User: How can a small protein grip a site where greasy helical side chains lie among charged ones? The target is a STAS domain-containing protein from Thauera, and the binder is a 77-residue minibinder.

Target: MSASIAEVFRPEGALTILGRVEPVLEEGRRRLAAGDVSIDLSALVEADSVVVAMLLDWQRAARRAGHRLEIRALPDGLQSLADLYGVDGLLAAAGEEAR

Starting binder: SNEEKIEKAFKFANFLVKDDPDAEEAREIVEKFKELVEKGKPSKELKEARSKLREDSPAEAAVLIILLMIVELAESQ

This is the structural model for those sequences.
Amino acid sequence: MSASIAEVFRPEGALTILGRVEPVLEEGRRRLAAGDVSIDLSALVEADSVVVAMLLDWQRAARRAGHRLEIRALPDGLQSLADLYGVDGLLAAAGEEAR
Amino acid sequence: SNEEKIEKAFKFANFLVKDDPDAEEAREIVEKFKELVEKGKPSKELKEARSKLREDSPAEAAVLIILLMIVELAESQ
Repeated sequence: MSASIAEVFRPEGALTILGRVEPVLEEGRRRLAAGDVSIDLSALVEADSVVVAMLLDWQRAARRAGHRLEIRALPDGLQSLADLYGVDGLLAAAGEEAR
Repeated sequence: SNEEKIEKAFKFANFLVKDDPDAEEAREIVEKFKELVEKGKPSKELKEARSKLREDSPAEAAVLIILLMIVELAESQ
């Protein structure tokens, strides 16, 4: 496991079910197959629960590759959805905890 | 429209699990759920699958979140 700084992946725009989510999913998968990744959600202007599904898939990709996924700037609405669906523990990665 | 969102949700659920040898159960869940949505009664199998989220892999959890979105869209009609 690498101890170095994770590569940052910062998707932009809308990540919603009506959007073009497959290319973004594949890009995150490729990066996590290659190394540790910090996924920064601060550039999203619109997001729905598909993003939670994408984050879970990325955690799976990281686990399978032996790499770490850090999630930054998870919007409060998506954090609430993760709590509601009981998957917040699966999304808990090293890094930031909001108070 | 809700119909467009449901169609894209199924497409994305299939995309999550395609070509993944470790996602065979998740693929079967998506296929069975698709048949149930077409008949208008999707919720029973989804509730059973959801009870396993804490013990199962993120692949099943990701699929179940998308299927829950589909249930909400189908029930809002």

Model: It has to cover nonpolar surface without stranding charges away from water. This binder approaches mainly with its first and fourth helices. All structures and binding effects discussed here are computed, not measured.

User: Binder Leu68, in helix 4, rests on target Tyr85. True or false: Leu68Ala would boost predicted affinity.

Model: True, predicted affinity rises, and this candidate becomes the current lead. Alanine still touches Tyr85, while binder Pro58 and Ala61 gain contacts with target Gln59 and Leu56. Less bulk may let the helix settle closer.

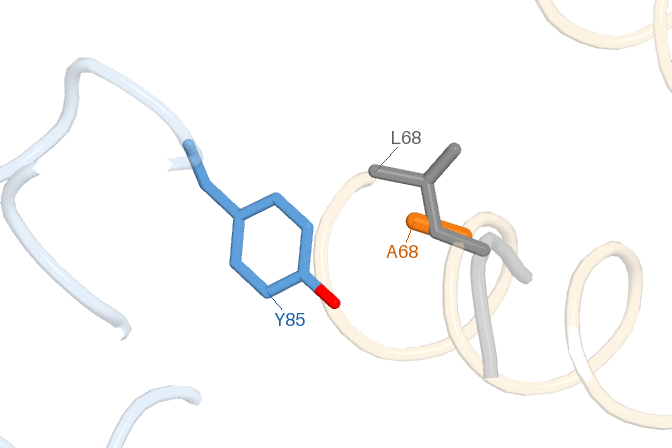
Leu68Ala beside Tyr85, with the old side chain gray, the new one orange and target residues blue. The close-ups each come from a single predicted structure, whose polar contacts are dashed; the text counts only contacts that most of the models share.

User: Binder Phe12, in helix 1, contacts target Val21, Glu22, Leu25, Val50 and Met54. Is Phe12Tyr likely to reinforce the interaction?

Model: No, it likely undermines it. Tyrosine keeps all but Glu22, though its hydroxyl may sit poorly in this mostly nonpolar patch.

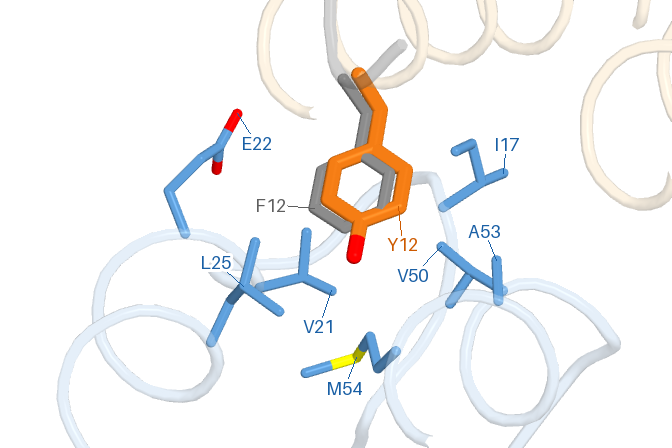
Phe12Tyr with target Val21, Glu22, Leu25, Val50 and Met54.

User: Binder Glu55, in a loop, grazes target Leu90. Any binding penalty from Glu55Asp?

Model: None is predicted, and no bonus either, so glutamate stays. Aspartate also just brushes Leu90, suggesting that length matters little here.

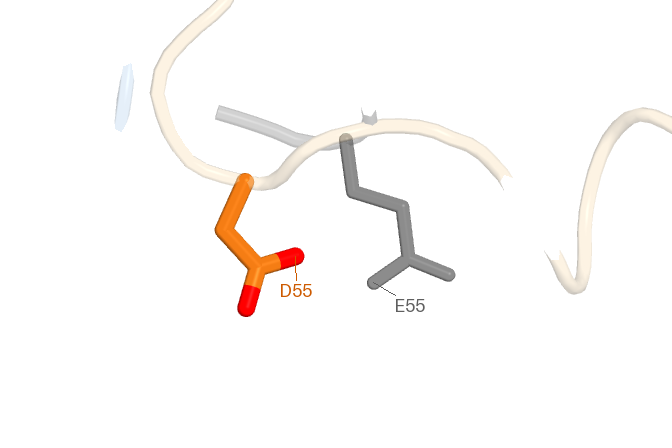
Glu55Asp, with no target residue near enough to draw.

User: Binder Leu16, in helix 1, touches target Leu25 and Asp57, and its backbone hydrogen-bonds to target Arg29. Does Leu16Tyr sacrifice binding strength?

Model: Yes, predicted strength is sacrificed. Tyrosine meets Asp57 and Arg60 but loses Leu25 and the hydrogen bond. Binder Phe12 also loses contacts, so the ring may displace its neighbours.

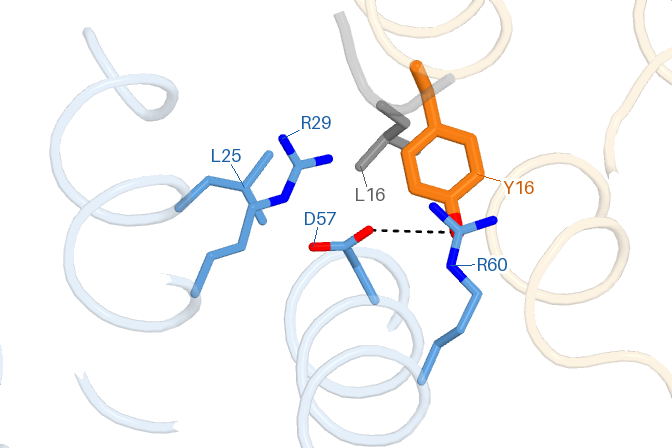
Leu16Tyr with target Leu25, Arg29, Asp57 and Arg60.

User: Binder Ile65, in helix 4, nestles among target Ser49, Val52, Ala53 and Tyr85. After Ile65Asn, does binding go down?

Model: Yes, modelled binding goes down. Asparagine keeps only Val52 and Ala53, and its amide is probably costly to bury there.

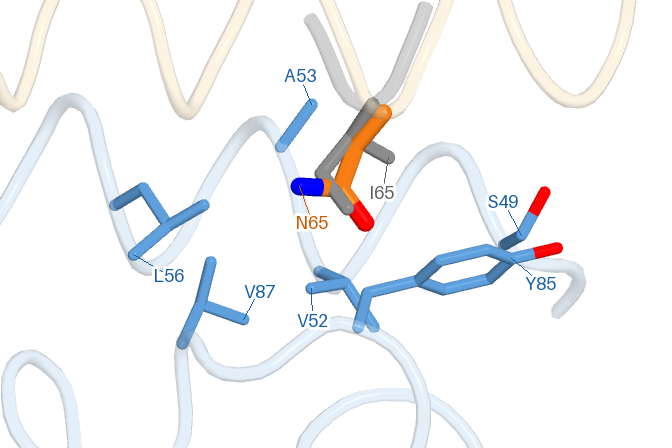
Ile65Asn with target Ser49, Val52, Ala53 and Tyr85.

User: Binder Ala61, in helix 4, touches target Leu56 and Val87. True or false: Ala61Ile would raise affinity.

Model: False; predicted affinity falls. Isoleucine trades Val87 for Leu90, and binder Pro58 loses target Gln59 and Arg63. The branched side chain may prop the helix away.

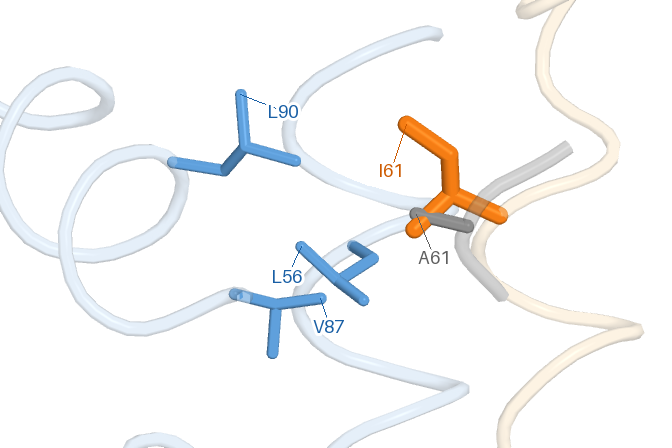
Ala61Ile with target Leu56, Val87 and Leu90.

User: Back to binder Phe12, on the patch around target Val21 and Leu25. Is Phe12Val likely to strengthen the interaction?

Model: No, it is likely left about as is, and phenylalanine stays. Valine reaches only target Ile17 and Val21. However, binder Lys8 gains a salt bridge to target Glu22 and hydrogen bonds to the backbone of Ile17 and Gly19, which may compensate.

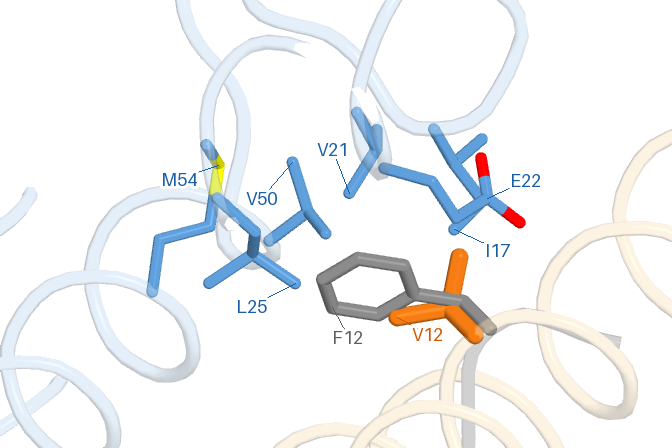
Phe12Val with target Ile17, Val21, Glu22 and Leu25.

User: And is there a penalty from Phe12Asn, replacing that same ring on the patch?

Model: Yes, a large predicted penalty. Asparagine touches target Val21 and hydrogen-bonds to the backbone of Ile17, while binder Glu4, Lys5 and Lys8 lose contacts with the target's Ile17–Leu18 loop. One hydrogen bond apparently cannot repay so much lost packing.

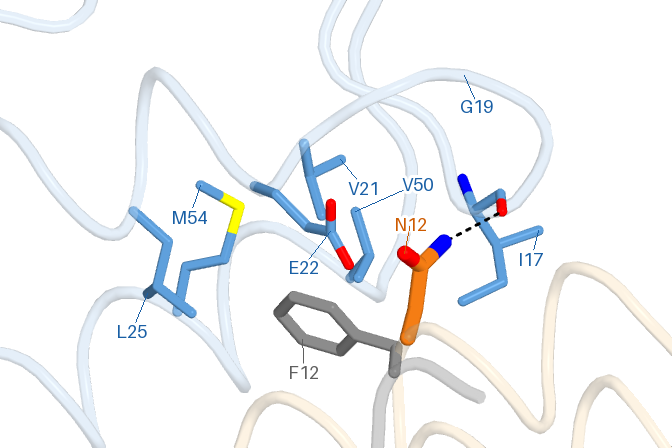
Phe12Asn with target Ile17, Gly19, Val21 and Leu25.

User: Binder Phe15, in helix 1, lies against target Glu22, Leu25 and Glu26. Does Phe15Lys cost binding strength?

Model: No, predicted strength is roughly preserved, and the current lead stands. Lysine keeps those contacts and forms a salt bridge with Glu26, but nearby target Arg29 shares its charge and may cancel the benefit.

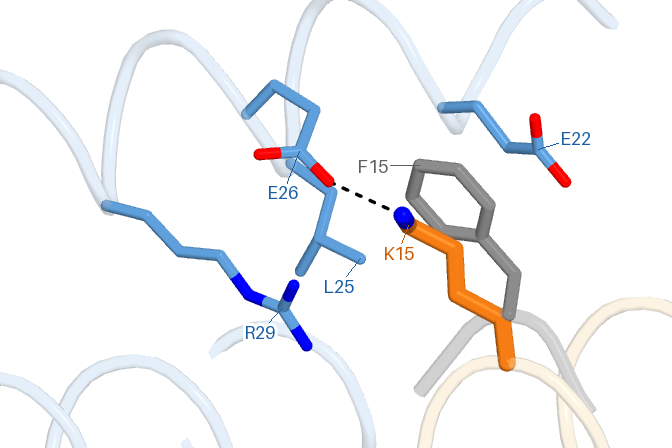
Phe15Lys with target Glu22, Leu25, Glu26 and Arg29.

User: Binder Ala59, in helix 4, touches target Arg60. After Ala59Leu, does binding drop?

Model: No, predicted binding goes up instead, and this candidate becomes the current lead, retaining Leu68Ala. Leucine also contacts Arg60, perhaps covering more of its hydrocarbon stem. Binder Asp20 regains a salt bridge to Arg60, though that also happens in unimproved candidates.

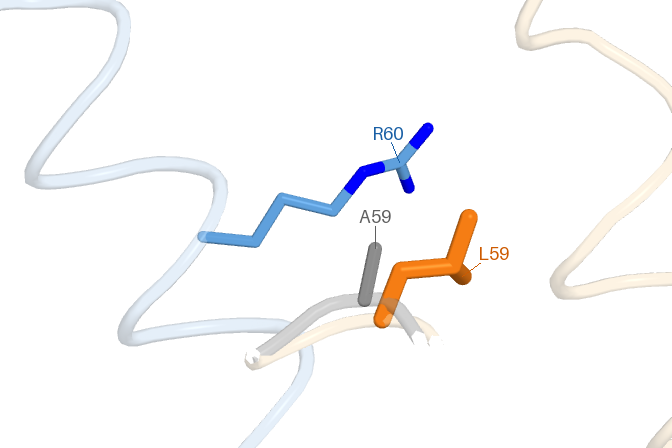
Ala59Leu beside target Arg60.

User: Binder Pro58, early in helix 4, contacts target Arg60, Arg63 and Leu90. True or false: Pro58Glu would boost affinity.

Model: False; computed affinity goes down. Glutamate forms a salt bridge with Arg63 and adds target Leu56 and Gln59, but binder Ala61 loses Leu56. Proline's rigidity may be worth more than the charge pair.

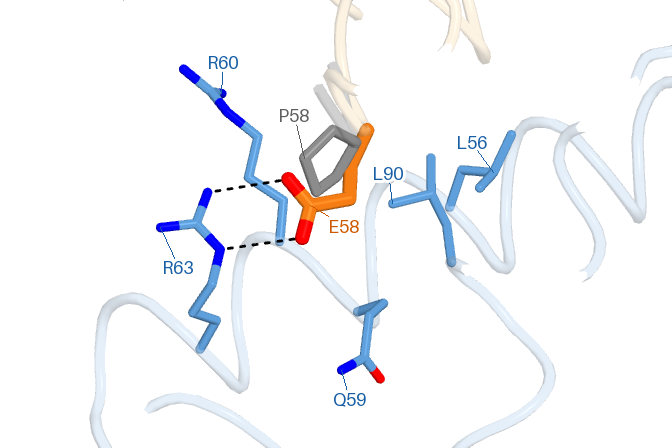
Pro58Glu with target Leu56, Gln59, Arg60, Arg63 and Leu90.

User: Binder Ala61 sits against target Leu56 and Val87. Is Ala61Ser likely to reinforce the interaction?

Model: No, it likely weakens it. Serine only skims those residues and Leu90. Together with the isoleucine result, this suggests a spot for something both small and nonpolar.

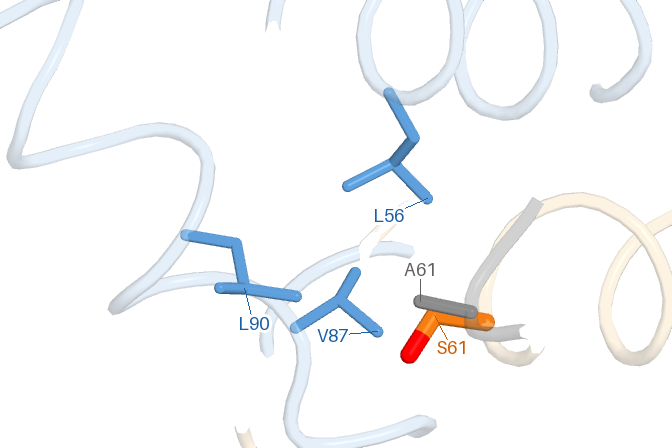
Ala61Ser with target Leu56, Val87 and Leu90.

User: Binder Ile65 fills the space between target Ser49, Val52, Ala53 and Tyr85. Any penalty from Ile65Phe?

Model: Yes, a heavy one is predicted. The ring reaches target Leu81 and Val87 but leaves Ala53, while binder Ala61 loses Val87 and binder Leu64 loses Tyr85. It is probably too bulky to seat properly.

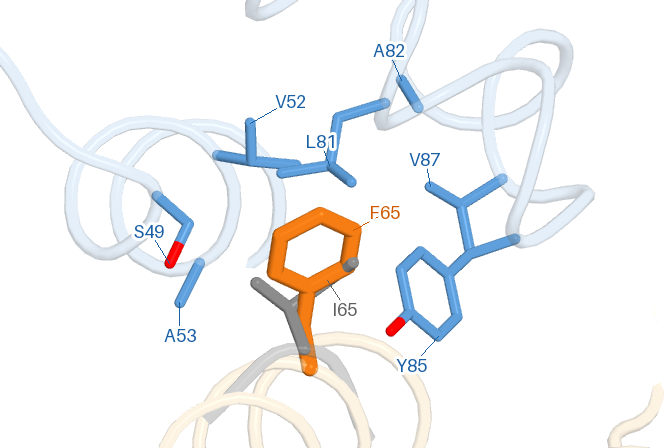
Ile65Phe with target Ser49, Val52, Ala53, Leu81, Tyr85 and Val87.

User: Does Ile65Gly, removing the side chain from that same space, sacrifice strength?

Model: Yes, predicted strength falls sharply. Glycine scarcely reaches target Ser49 and Tyr85, and binder Ala61, Leu64 and Ile66 each lose a contact. It probably leaves a cavity and loosens the helix.

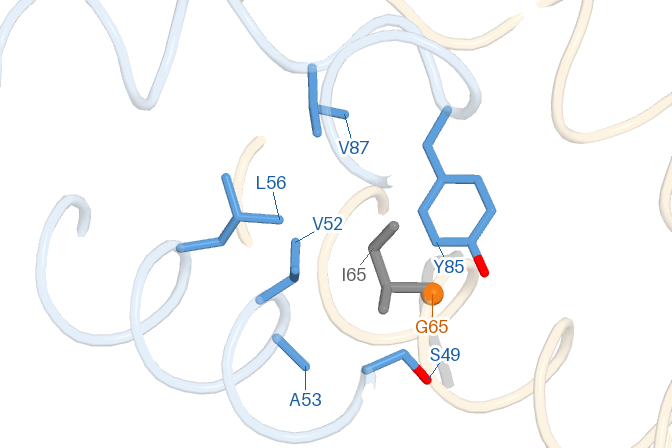
Ile65Gly with target Ser49, Val52, Ala53 and Tyr85.

User: Binder Asp56, in a loop, only brushes target Leu90. After Asp56Asn, does binding decline?

Model: Yes, it declines in the model. Asparagine touches Leu90 just as lightly, so direct contacts do not explain this. Binder Ala61 and Leu64 lose their packing, hinting that aspartate helps position helix 4.

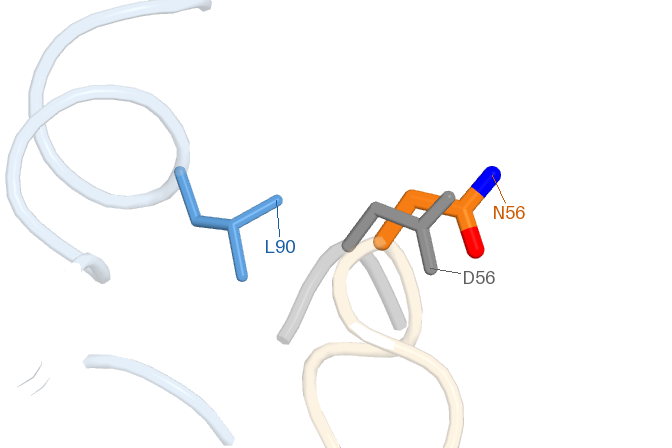
Asp56Asn near target Leu90.

User: In the current lead, binder Phe12 contacts target Val21, Glu22, Leu25 and Val50. True or false: Phe12Leu would improve affinity.

Model: False; predicted affinity drops. Leucine keeps only Val21, and binder Ile65 and Ile66 lose target Ser49 and Val50, respectively. It seems to cover too little, without the Lys8 polar bonds that accompany valine.

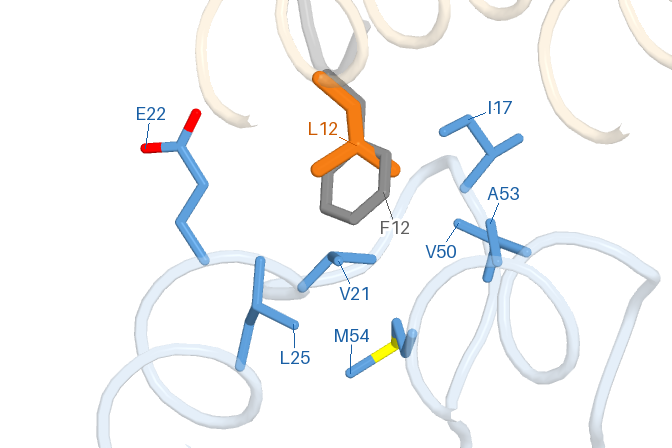
Phe12Leu with target Val21, Glu22, Leu25 and Val50.

User: Binder Leu16 now touches just target Asp57. Is Leu16Phe likely to reinforce the interaction?

Model: No, it likely undermines it severely. Phenylalanine adds target Leu25 and Ala53, so the contacts do not explain the loss. Since tyrosine also fares worse, an aromatic ring may simply fit badly here.

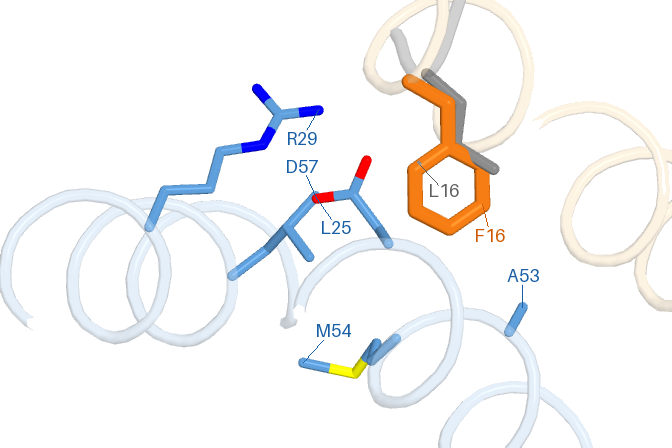
Leu16Phe with target Leu25, Ala53 and Asp57.

User: Binder Glu72, in helix 4, hydrogen-bonds to target Tyr85. Any penalty from Glu72Tyr?

Model: Yes, a penalty is predicted. The new tyrosine makes no lasting target contact, and binder Leu64 also loses Tyr85. The carboxylate probably helps secure this edge of the interface.

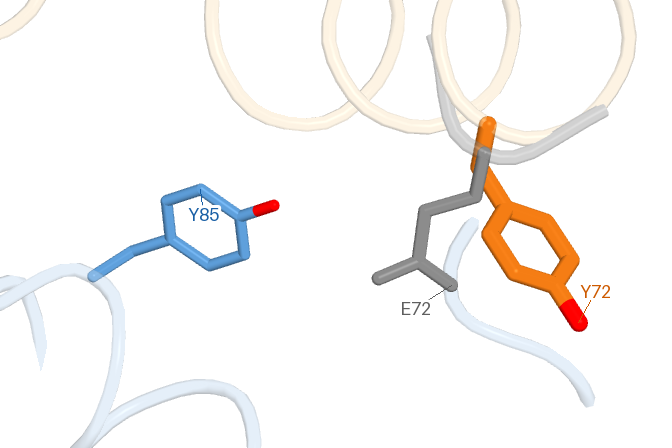
Glu72Tyr near target Tyr85.

User: Which design comes out best overall?

Model: The one carrying Leu68Ala and Ala59Leu. It is predicted to bind far better than the starting binder, with a confidently modelled interface.

Final binder: SNEEKIEKAFKFANFLVKDDPDAEEAREIVEKFKELVEKGKPSKELKEARSKLREDSPLEAAVLIILAMIVELAESQ

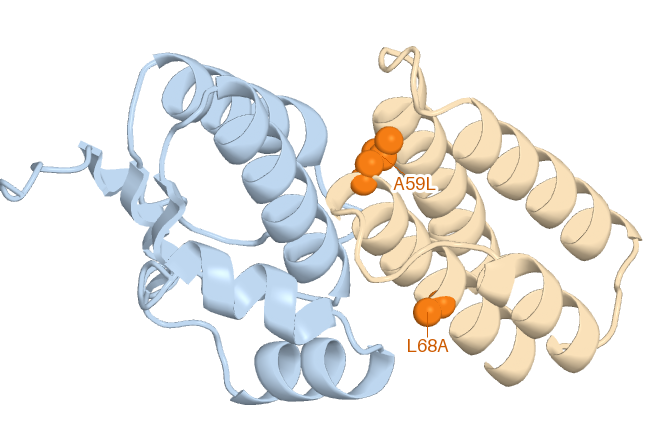
The final complex, with the target pale blue, the binder pale orange and the changed side chains as orange spheres.

User: So what does this target want from a binder?

Model: The predictions favor closely fitted nonpolar packing with polar bonds at its edges. In binder helix 4, they favor isoleucine at 65 against target Val52, Ala53 and Tyr85, alanines at 61 and 68, proline at 58, and leucine at 59 against target Arg60. Binder Ile66 and Met69 also pack around target Val50, though no candidate changes them.

In helix 1, they favor phenylalanine at 12 over target Val21, Leu25 and Val50, with valine about level, and leucine at 16. Position 15 accepts phenylalanine or lysine. Around the edges, binder Glu72 bonds to target Tyr85, binder Asp20 pairs with target Arg60 and Arg64, and binder position 56 prefers aspartate to asparagine.

The predictions argue against rings at binder positions 16 and 65, glycine at 65, extra bulk at 61, and polar groups at 12, 61 and 65. Additional contacts or salt bridges alone do not ensure better predicted binding.